The nanobody in this study had to settle on a surface of the target that offers no single dominant feature. Acidic side chains (D32, D36, E66, E90) lie among basic ones (R62, R105), a nonpolar stretch runs through V88, W91 and I94, and several loops expose backbone that can hydrogen-bond. A binder must therefore satisfy charge, polarity and greasy surface at once. The target is a DsrE family protein from Limnobacter, and the sequence used may be one domain of it. Both chains are numbered sequentially from their first residue.

Target sequence: MNVIRVIFHVSDADKWPVALANVQNLLHAASDASSDVHLLANSGAVAFLNQASNQEQLQRMRNLTELGAQFLVCANSLKGHGISQDEVPEWMTIVPVGVLTLIDRQSQGFAYIKP

Starting nanobody: QVQLVESGGGLVQAGGSLRLSCAASGNISSSHRMGWYRQTPGSQRELVATILISSDGSAGNTNYVDSVKGRFTISGDNAKNTVYLQMSSLKPEDTAVYYCNLRIFPRYDSGKNNYWGQGTQVTVSS

Backbone model:
Amino acid sequence: MNVIRVIFHVSDADKWPVALANVQNLLHAASDASSDVHLLANSGAVAFLNQASNQEQLQRMRNLTELGAQFLVCANSLKGHGISQDEVPEWMTIVPVGVLTLIDRQSQGFAYIKP
Amino acid sequence: QVQLVESGGGLVQAGGSLRLSCAASGNISSSHRMGWYRQTPGSQRELVATILISSDGSAGNTNYVDSVKGRFTISGDNAKNTVYLQMSSLKPEDTAVYYCNLRIFPRYDSGKNNYWGQGTQVTVSS
């Protein structure tokens, strides 16, 4: 059976609820051993890290990481929003340029989904 | 580069116990998830148990498939990059090849982040 490989691209913070629901549905359906699921946040999507009331979203993201999802955040976008890399949870991956990561994953056969 | 070495499988009578070990070679300085999956011939690998491990090596949340809850316990050893699966009250339907899995959540993107062991056979006789 082929491994399902997908990268979700979140560029607006208001898209997080639908993006996370889609990933949860995918991980449930794919029985985690047969999936490679990434989420890349750039632009306004990184702003959730500055929000005072982000703990529910962070807990949901952590739960999905425990199910095997990999969260990626764009360093240029963090800088543009005045967010220190120290404010990014340790279980998230920081990438220098988000769009280059999107290109790299697609060159490796990842499906691209922008909610 | 990481290699996973499983041990502890074997033949045991129903009702008995085994402890599986999985040692990860190499330096894992990032948050990661280790776990055990099992497979019978003609089936896909299924999750048995997982444990999240922080970058400092401390053990976090665990997860189990319903059929093993209360009988199996996953744990980590802070000093050795090793996880264990303590299996108790074993049943014939637990017979399978057990595979160790490692998923690394690197701080900076680093290529290969998903590793599998070679598997160890567990056989539970009735």
């Amino acid at each position: 059976m082929n491994v399902i490989r997908v990268i979700f691209h979140v560029s607006d913070a208001d898209k997080w609820p639908v993006a996370l629901a889609n990933v949860q549905n995918l991980l449930h359906a794919a029985s985690d051993a047969s999936s490679d699921v990434h989420l890349l946040a750039n632009s306004g999507a990184v702003a959730f890290l500055n929000q005072a009331s982000n703990q529910e979203q962070l807990q949901r993201m952590r739960n999905l990481t425990e199910l095997g999802a990999q969260f990626l955040v764009c360093a240029n976008s963090l800088k543009g929003h005045g967010i220190s890399q120290d404010e990014v949870p340790e279980w998230m991956t920081i990438v220098p340029v988000g769009v280059l990561t999107l290109i790299d994953r697609q060159s490796q056969g990842f499906a691209y989904i922008k909610p | 580069q990481v290699q996973l070495v499983e041990s502890g499988g074997g033949l045991v009578q129903a009702g008995g116990s085994l402890r599986l070990s999985c040692a990860a070679s190499g330096n894992i300085s990032s948050s990661h998830r280790m776990g055990w999956y099992r497979q019978t011939p003609g089936s896909q690998r299924e999750l048995v148990a997982t444990i999240l491990i922080s970058s400092d090596g401390s053990a976090g949340n665990t997860n189990y498939v319903d059929s093993v809850k209360g009988r199996f316990t996953i744990s980590g050893d802070n000093a050795k990059n090793t996880v264990y699966l303590q299996m108790s009250s074993l049943k014939p339907e637990d017979t399978a090849v057990y595979y160790c899995n490692l998923r690394i959540f690197p701080r900076y993107d680093s290529g290969k982040n998903n590793y599998w062991g070679q598997g160890t056979q567990v056989t539970v006789s009735s």

Structures and binding effects alike were computed from models, and none has been tested by experiment.

In the starting model, CDR1 and CDR2 of the binder faced the target's D32, E66 and E90, while CDR3 reached S35, T65, Q85 and the strand at T93 and I94. Each variant below was compared with the parent sequence, meaning the best design up to that point.

### R33Y in CDR1

The first substitution replaced the binder's R33 with tyrosine. The arginine formed a salt bridge with the target's D32 and hydrogen-bonded to the backbone of E66.

Binding-wise, the R33Y variant was predicted to be severely impaired, and the parent sequence was kept. The model could not place Y33 reliably, so its contacts cannot be read. Tyrosine is aromatic and uncharged, but the model does not show which difference mattered.

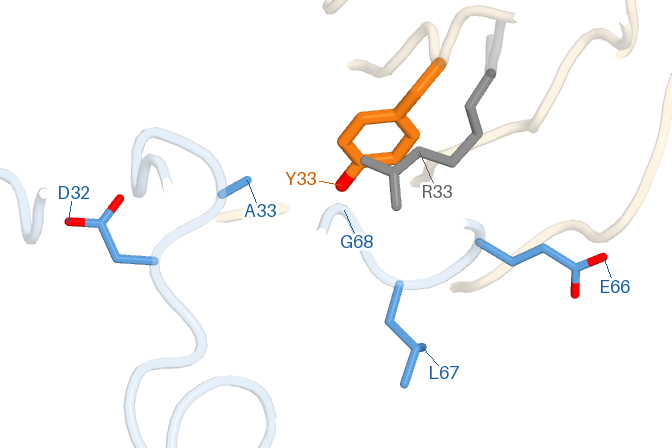
Close-up of R33Y, with the old side chain in gray, the new one in orange and target residues D32, A33, E66, L67 and G68 in blue. These views use one predicted model apiece and draw its polar contacts as dashes; a bond that most other predictions lack is treated as absent in the text.

### R103G in CDR3

R103 of the binder hydrogen-bonded through its side chain to the backbone of the target's S35. Glycine took its place.

Against the target, the R103G variant was predicted to perform far worse than the parent sequence, which stayed in use. No trustworthy arrangement emerged for the variant. Glycine has no side chain with which to replace the lost hydrogen bond, which probably contributed.

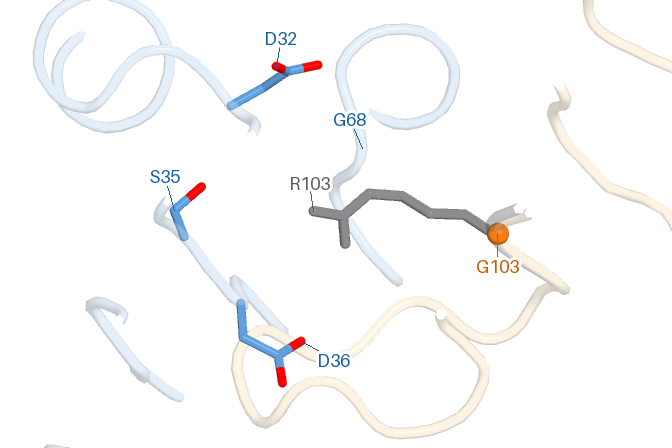
R103G laid onto the parent's pose, near target residues D32, S35, D36 and G68.

### P106Q in CDR3

P106 met the target through its own backbone, which hydrogen-bonded to T93. The substitution put glutamine there.

P106Q appeared to impair predicted binding, by a plain margin, and was not carried forward. Q106 kept the backbone hydrogen bond to T93, but the binder's S31 lost its packing against W91. The contacts at position 106 itself do not explain the decline. Glutamine is more flexible than proline, which may have played a part.

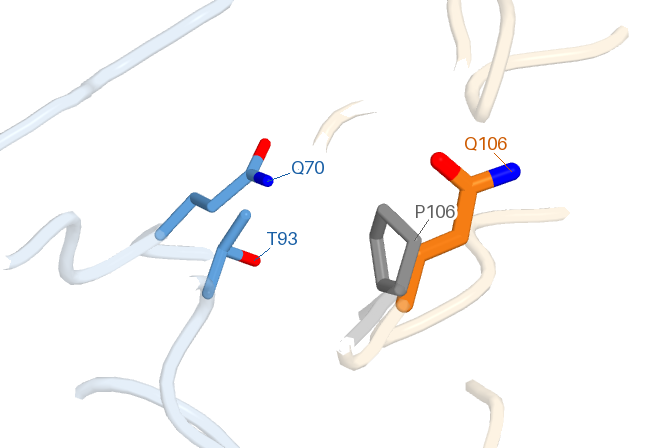
Close-up of P106Q beside target residues Q70 and T93.

### S54N in CDR2

S54 sat at the edge of the interface, making only slight contact with the target's E90. Asparagine is also polar and uncharged, but longer.

Entry note: the S54N variant of this binder was predicted to bind the target more tightly than the parent sequence, and it became the new parent. N54 gained a hydrogen bond to the target's R62. Elsewhere, R33 now packed against L67, and F105 against G68. The longer side chain probably helped by bringing a polar group within reach of R62.

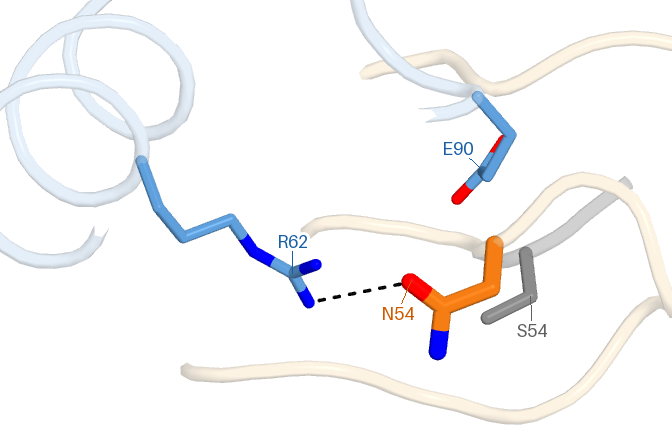
Close-up of S54N with target residues R62 and E90.

### N54K in CDR2

This variant exchanged N54, with its hydrogen bond to the target's R62, for lysine.

Introduce N54K and what you get is a predicted decline in binding, so N54 was retained. The lysine placed its positive charge close to that of R62, and R33 lost its packing against L67 and G68. R103 did gain a hydrogen bond to the backbone of A33, but this did not offset the change. Repulsion between like charges is the likely reason.

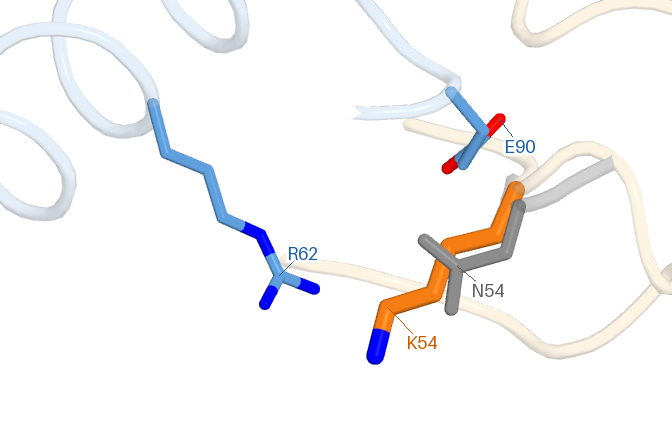
Close-up of N54K with target residues R62 and E90.

### F105T in CDR3

In the parent sequence, the aromatic ring of F105 packed against the target's T65, G68 and Q70. Threonine is smaller and partly polar.

Binding-wise, the F105T variant was predicted to be greatly weakened, and the parent sequence stood. The model gave no dependable position for T105, so any replacement contacts are unknown. The loss of aromatic surface is a reasonable suspect.

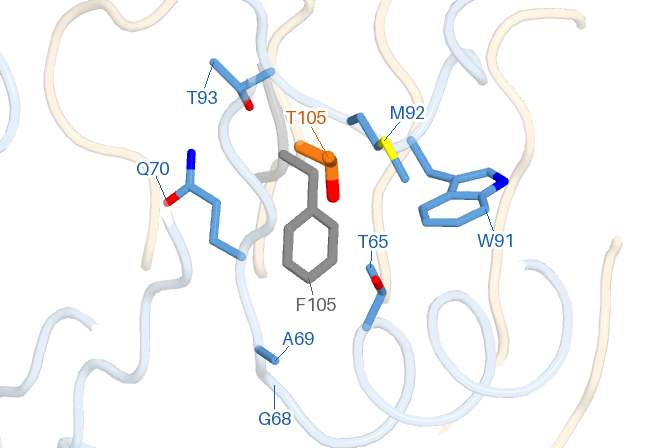
Close-up of F105T among target residues T65, G68, A69, Q70, W91, M92 and T93.

### N113D in CDR3

N113 only grazed the target's Q70. Aspartate has nearly the same size and shape, but adds a negative charge.

Against the target, the N113D variant was predicted to do far worse than the parent sequence, and it was set aside. Its modeled placement was too uncertain to interpret. The old residue's slight contact does not account for so large an effect; the added charge is the obvious chemical difference, though how it acted remains unclear.

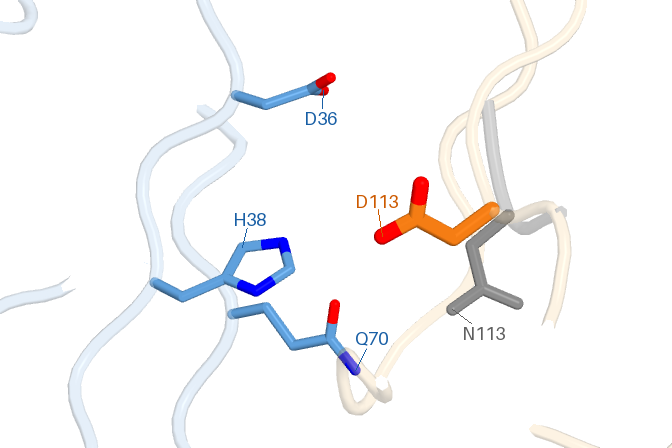
N113D laid onto the parent's pose, near target residues D36, H38 and Q70.

### R107T in CDR3

R107 was among the most connected residues of the binder. Its side chain hydrogen-bonded to the backbone of the target's Q85, V88 and P89 and packed against V88, while its backbone paired with that of I94. The substitution was threonine.

R107T appeared to impair predicted binding severely, and R107 remained. The variant's pose could not be trusted. Threonine is much shorter than arginine and uncharged, so it probably could not sustain the same set of hydrogen bonds.

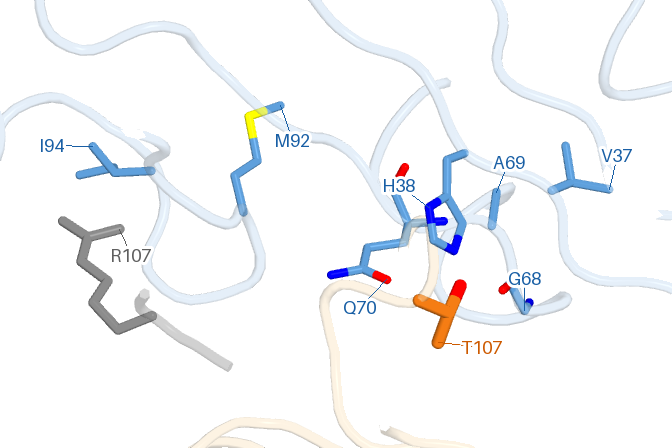
R107T laid onto the parent's pose, near target residues V37, H38, G68, A69, Q70, M92 and I94.

### F105N in CDR3

Here F105, packed against the target's T65, G68 and Q70, gave way to asparagine, a smaller and fully polar side chain.

Entry note: the F105N variant of this binder was predicted to bind the target far less tightly than the parent sequence, which was left unchanged. Again the model settled on no reliable pose. Asparagine lacks the nonpolar ring that had covered this patch, a likely source of the loss.

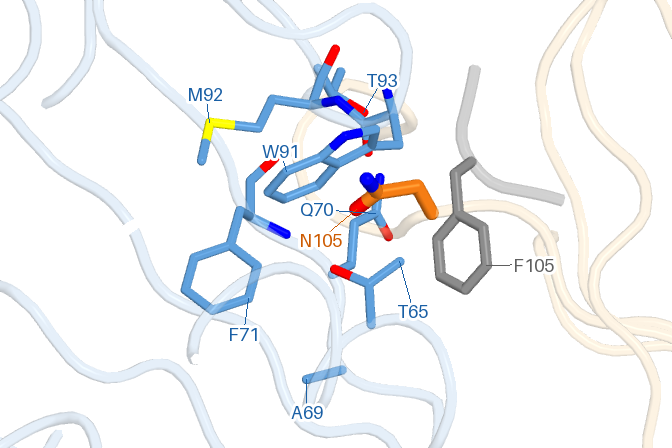
F105N laid onto the parent's pose, near target residues T65, A69, Q70, F71, W91, M92 and T93.

### S55L in CDR2

S55 hydrogen-bonded to the target's E90. Leucine is larger and nonpolar.

Introduce S55L and what you get is a predicted decline in binding; S55 was kept. L55 packed against E90 but could not hydrogen-bond to it through its side chain, and the framework residue W116 lost its packing against A33. Trading a polar partner for a greasy one beside an acidic residue probably cost more than it gained.

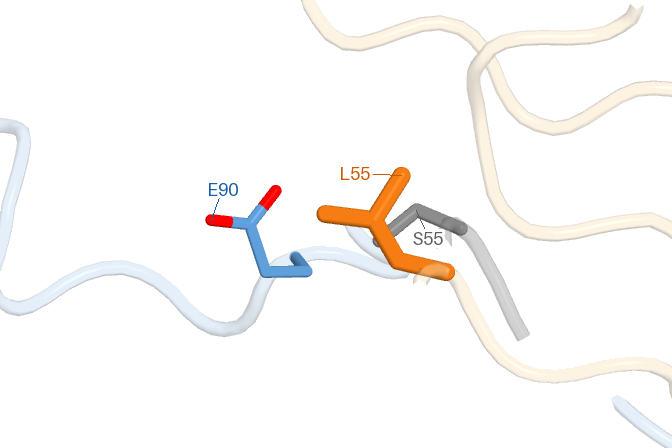
Close-up of S55L beside target residue E90.

### R33L in CDR1

In the current parent sequence, R33 hydrogen-bonded to the backbone of the target's E66 and packed against L67 and G68. This variant replaced it with leucine, which is uncharged and nonpolar.

Binding-wise, the R33L variant was predicted to be improved, and it became the new parent. L33 packed against E66. Nearby, N114 gained a hydrogen bond to D36, R45 paired through its backbone with A33, and W116 shifted its packing from A33 to S34. Y37 lost its packing against A33, and R103 lost its packing against G68. The gain suggests that a positive charge is not required at position 33, although the mixed contact changes do not isolate its cause.

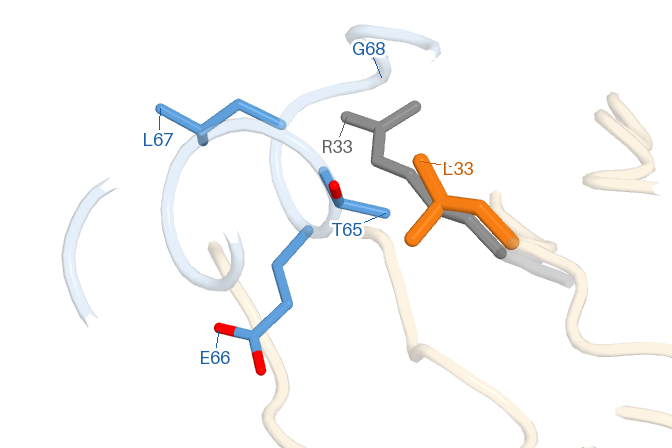
Close-up of R33L with target residues T65, E66, L67 and G68.

### R107D in CDR3

R107 still hydrogen-bonded to the backbone of the target's Q85, V88 and P89, paired with I94 through its backbone, and packed against I94. Aspartate reversed its charge and shortened it.

Against the target, the R107D variant was predicted to perform far worse than the parent sequence, so the arginine was retained. No confident placement was available for D107. The shorter, acidic side chain probably could not replace arginine's hydrogen bonds.

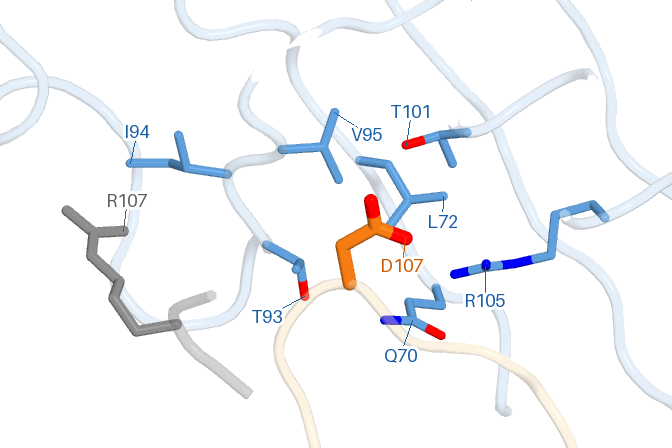
R107D laid onto the parent's pose, near target residues Q70, L72, T93, I94, V95, T101 and R105.

### L52F in CDR2

L52 packed against the target's R62 and E66. Phenylalanine keeps the nonpolar character and adds an aromatic ring.

L52F appeared to improve predicted binding, and it was carried forward. F52 held the contacts with R62 and E66 and added T65. Y37 and W116 both packed against A33, and R103 hydrogen-bonded to the backbone of A33, while R45 lost its backbone pairing there. The larger nonpolar surface is a plausible reason for the gain.

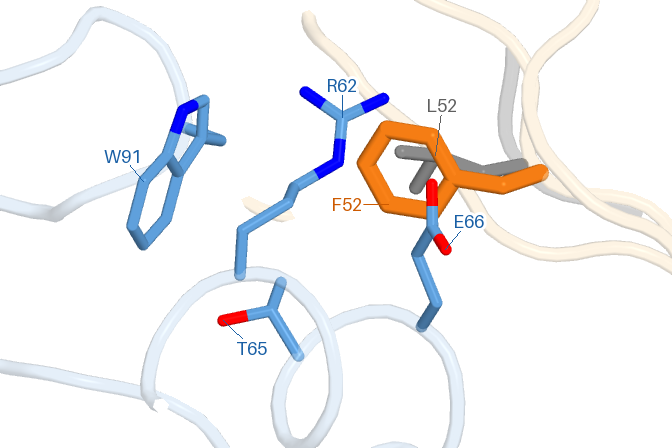
Close-up of L52F with target residues R62, T65, E66 and W91.

### R103K in CDR3

By now R103 hydrogen-bonded to the backbone of the target's A33 and S35, formed a salt bridge with D36 and packed against G68. Lysine preserved the positive charge.

Entry note: the R103K variant of this binder was predicted to bind the target about as tightly as the parent sequence, which was kept. K103 retained only the hydrogen bond to the backbone of S35. L33 lost its packing against E66, while N63 gained packing against L67. Retaining the charge and one hydrogen bond may have been enough.

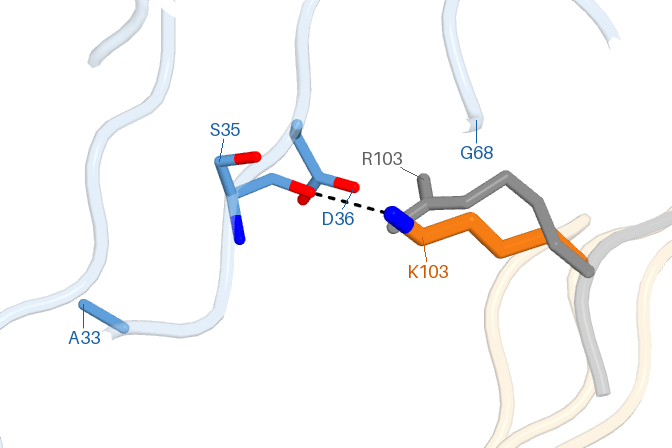
Close-up of R103K with target residues A33, S35, D36 and G68.

### F105A in CDR3

The next substitution cut F105 back to alanine, removing the ring that packed against the target's T65, G68 and Q70 while leaving the position nonpolar.

Introduce F105A and what you get is a predicted decline in binding, so F105 stayed. A105 made only faint contact with W91 and T93. R103 lost its hydrogen bond to the backbone of A33, and R107 its packing against I94. The lost aromatic bulk is the likely cause.

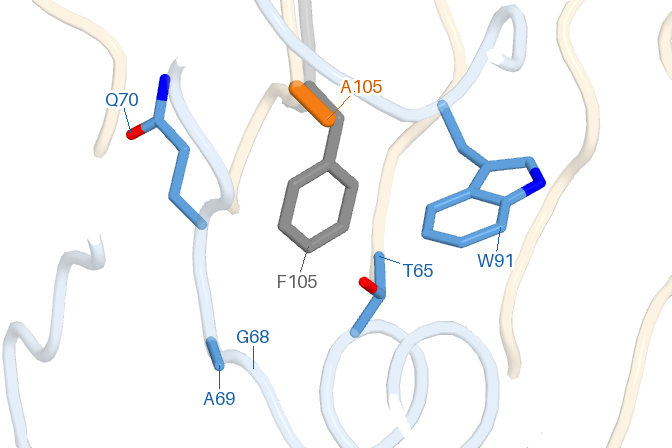
Close-up of F105A with target residues T65, G68, A69, Q70 and W91.

### S31A in CDR1

S31 hydrogen-bonded to the target's E90 and packed against W91. Alanine removed the hydroxyl group with little change in size.

Binding-wise, the S31A variant was predicted to be essentially unchanged, and the parent sequence was retained. A31 still packed against W91 but lost the hydrogen bond to E90. That bond therefore seems to contribute little here.

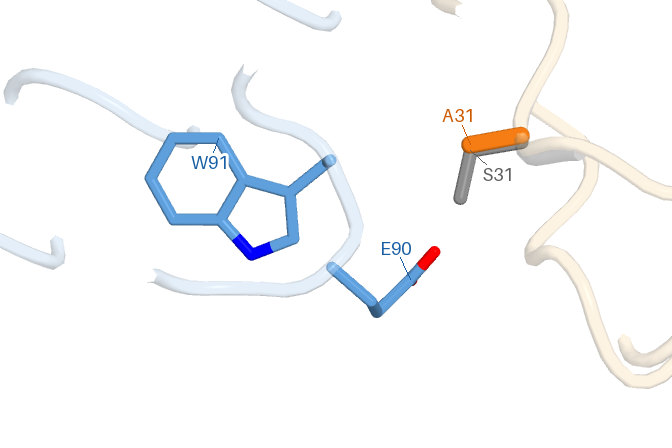
Close-up of S31A with target residues E90 and W91.

### The final design

The overall best design carried S54N, R33L and L52F, and was predicted to bind far better than the starting nanobody. Its interface was modeled with confidence.

Final nanobody: QVQLVESGGGLVQAGGSLRLSCAASGNISSSHLMGWYRQTPGSQRELVATIFINSDGSAGNTNYVDSVKGRFTISGDNAKNTVYLQMSSLKPEDTAVYYCNLRIFPRYDSGKNNYWGQGTQVTVSS

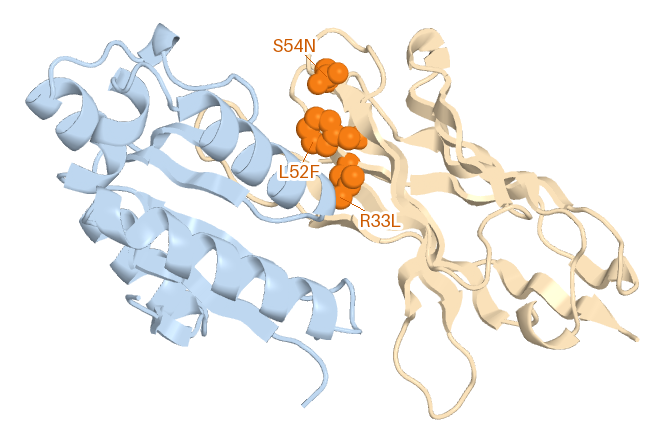
The whole final complex, with the target in pale blue, the binder in pale orange and the side chains that differ from the start as orange spheres.

### What this target wants from a binder

The predictions favor a CDR3 anchored by R107 and F105. Position 107 calls for arginine, whose side chain reaches the backbone of the target's Q85, V88 and P89; threonine and aspartate both fared far worse. Position 105 calls for an aromatic ring over T65, G68 and Q70, since alanine, threonine and asparagine all lost ground. Position 103 favors a long, positively charged side chain near S35 and D36: lysine matched arginine, whereas glycine did not.

In CDR2, the predictions favor phenylalanine at 52 against R62, T65 and E66, neutral asparagine at 54 beside R62, and small, polar serine at 55 beside E90. Lysine at 54 and leucine at 55 are best avoided. In CDR1, leucine at 33 was preferred to arginine, while tyrosine did poorly in the starting design; position 31 tolerated alanine.

Proline at 106 and asparagine at 113 are also worth keeping over glutamine and aspartate, though the contacts do not explain why. Overall, the predictions favor matching each patch separately: nonpolar bulk near T65, positive charge near D36, and no added positive charge beside R62.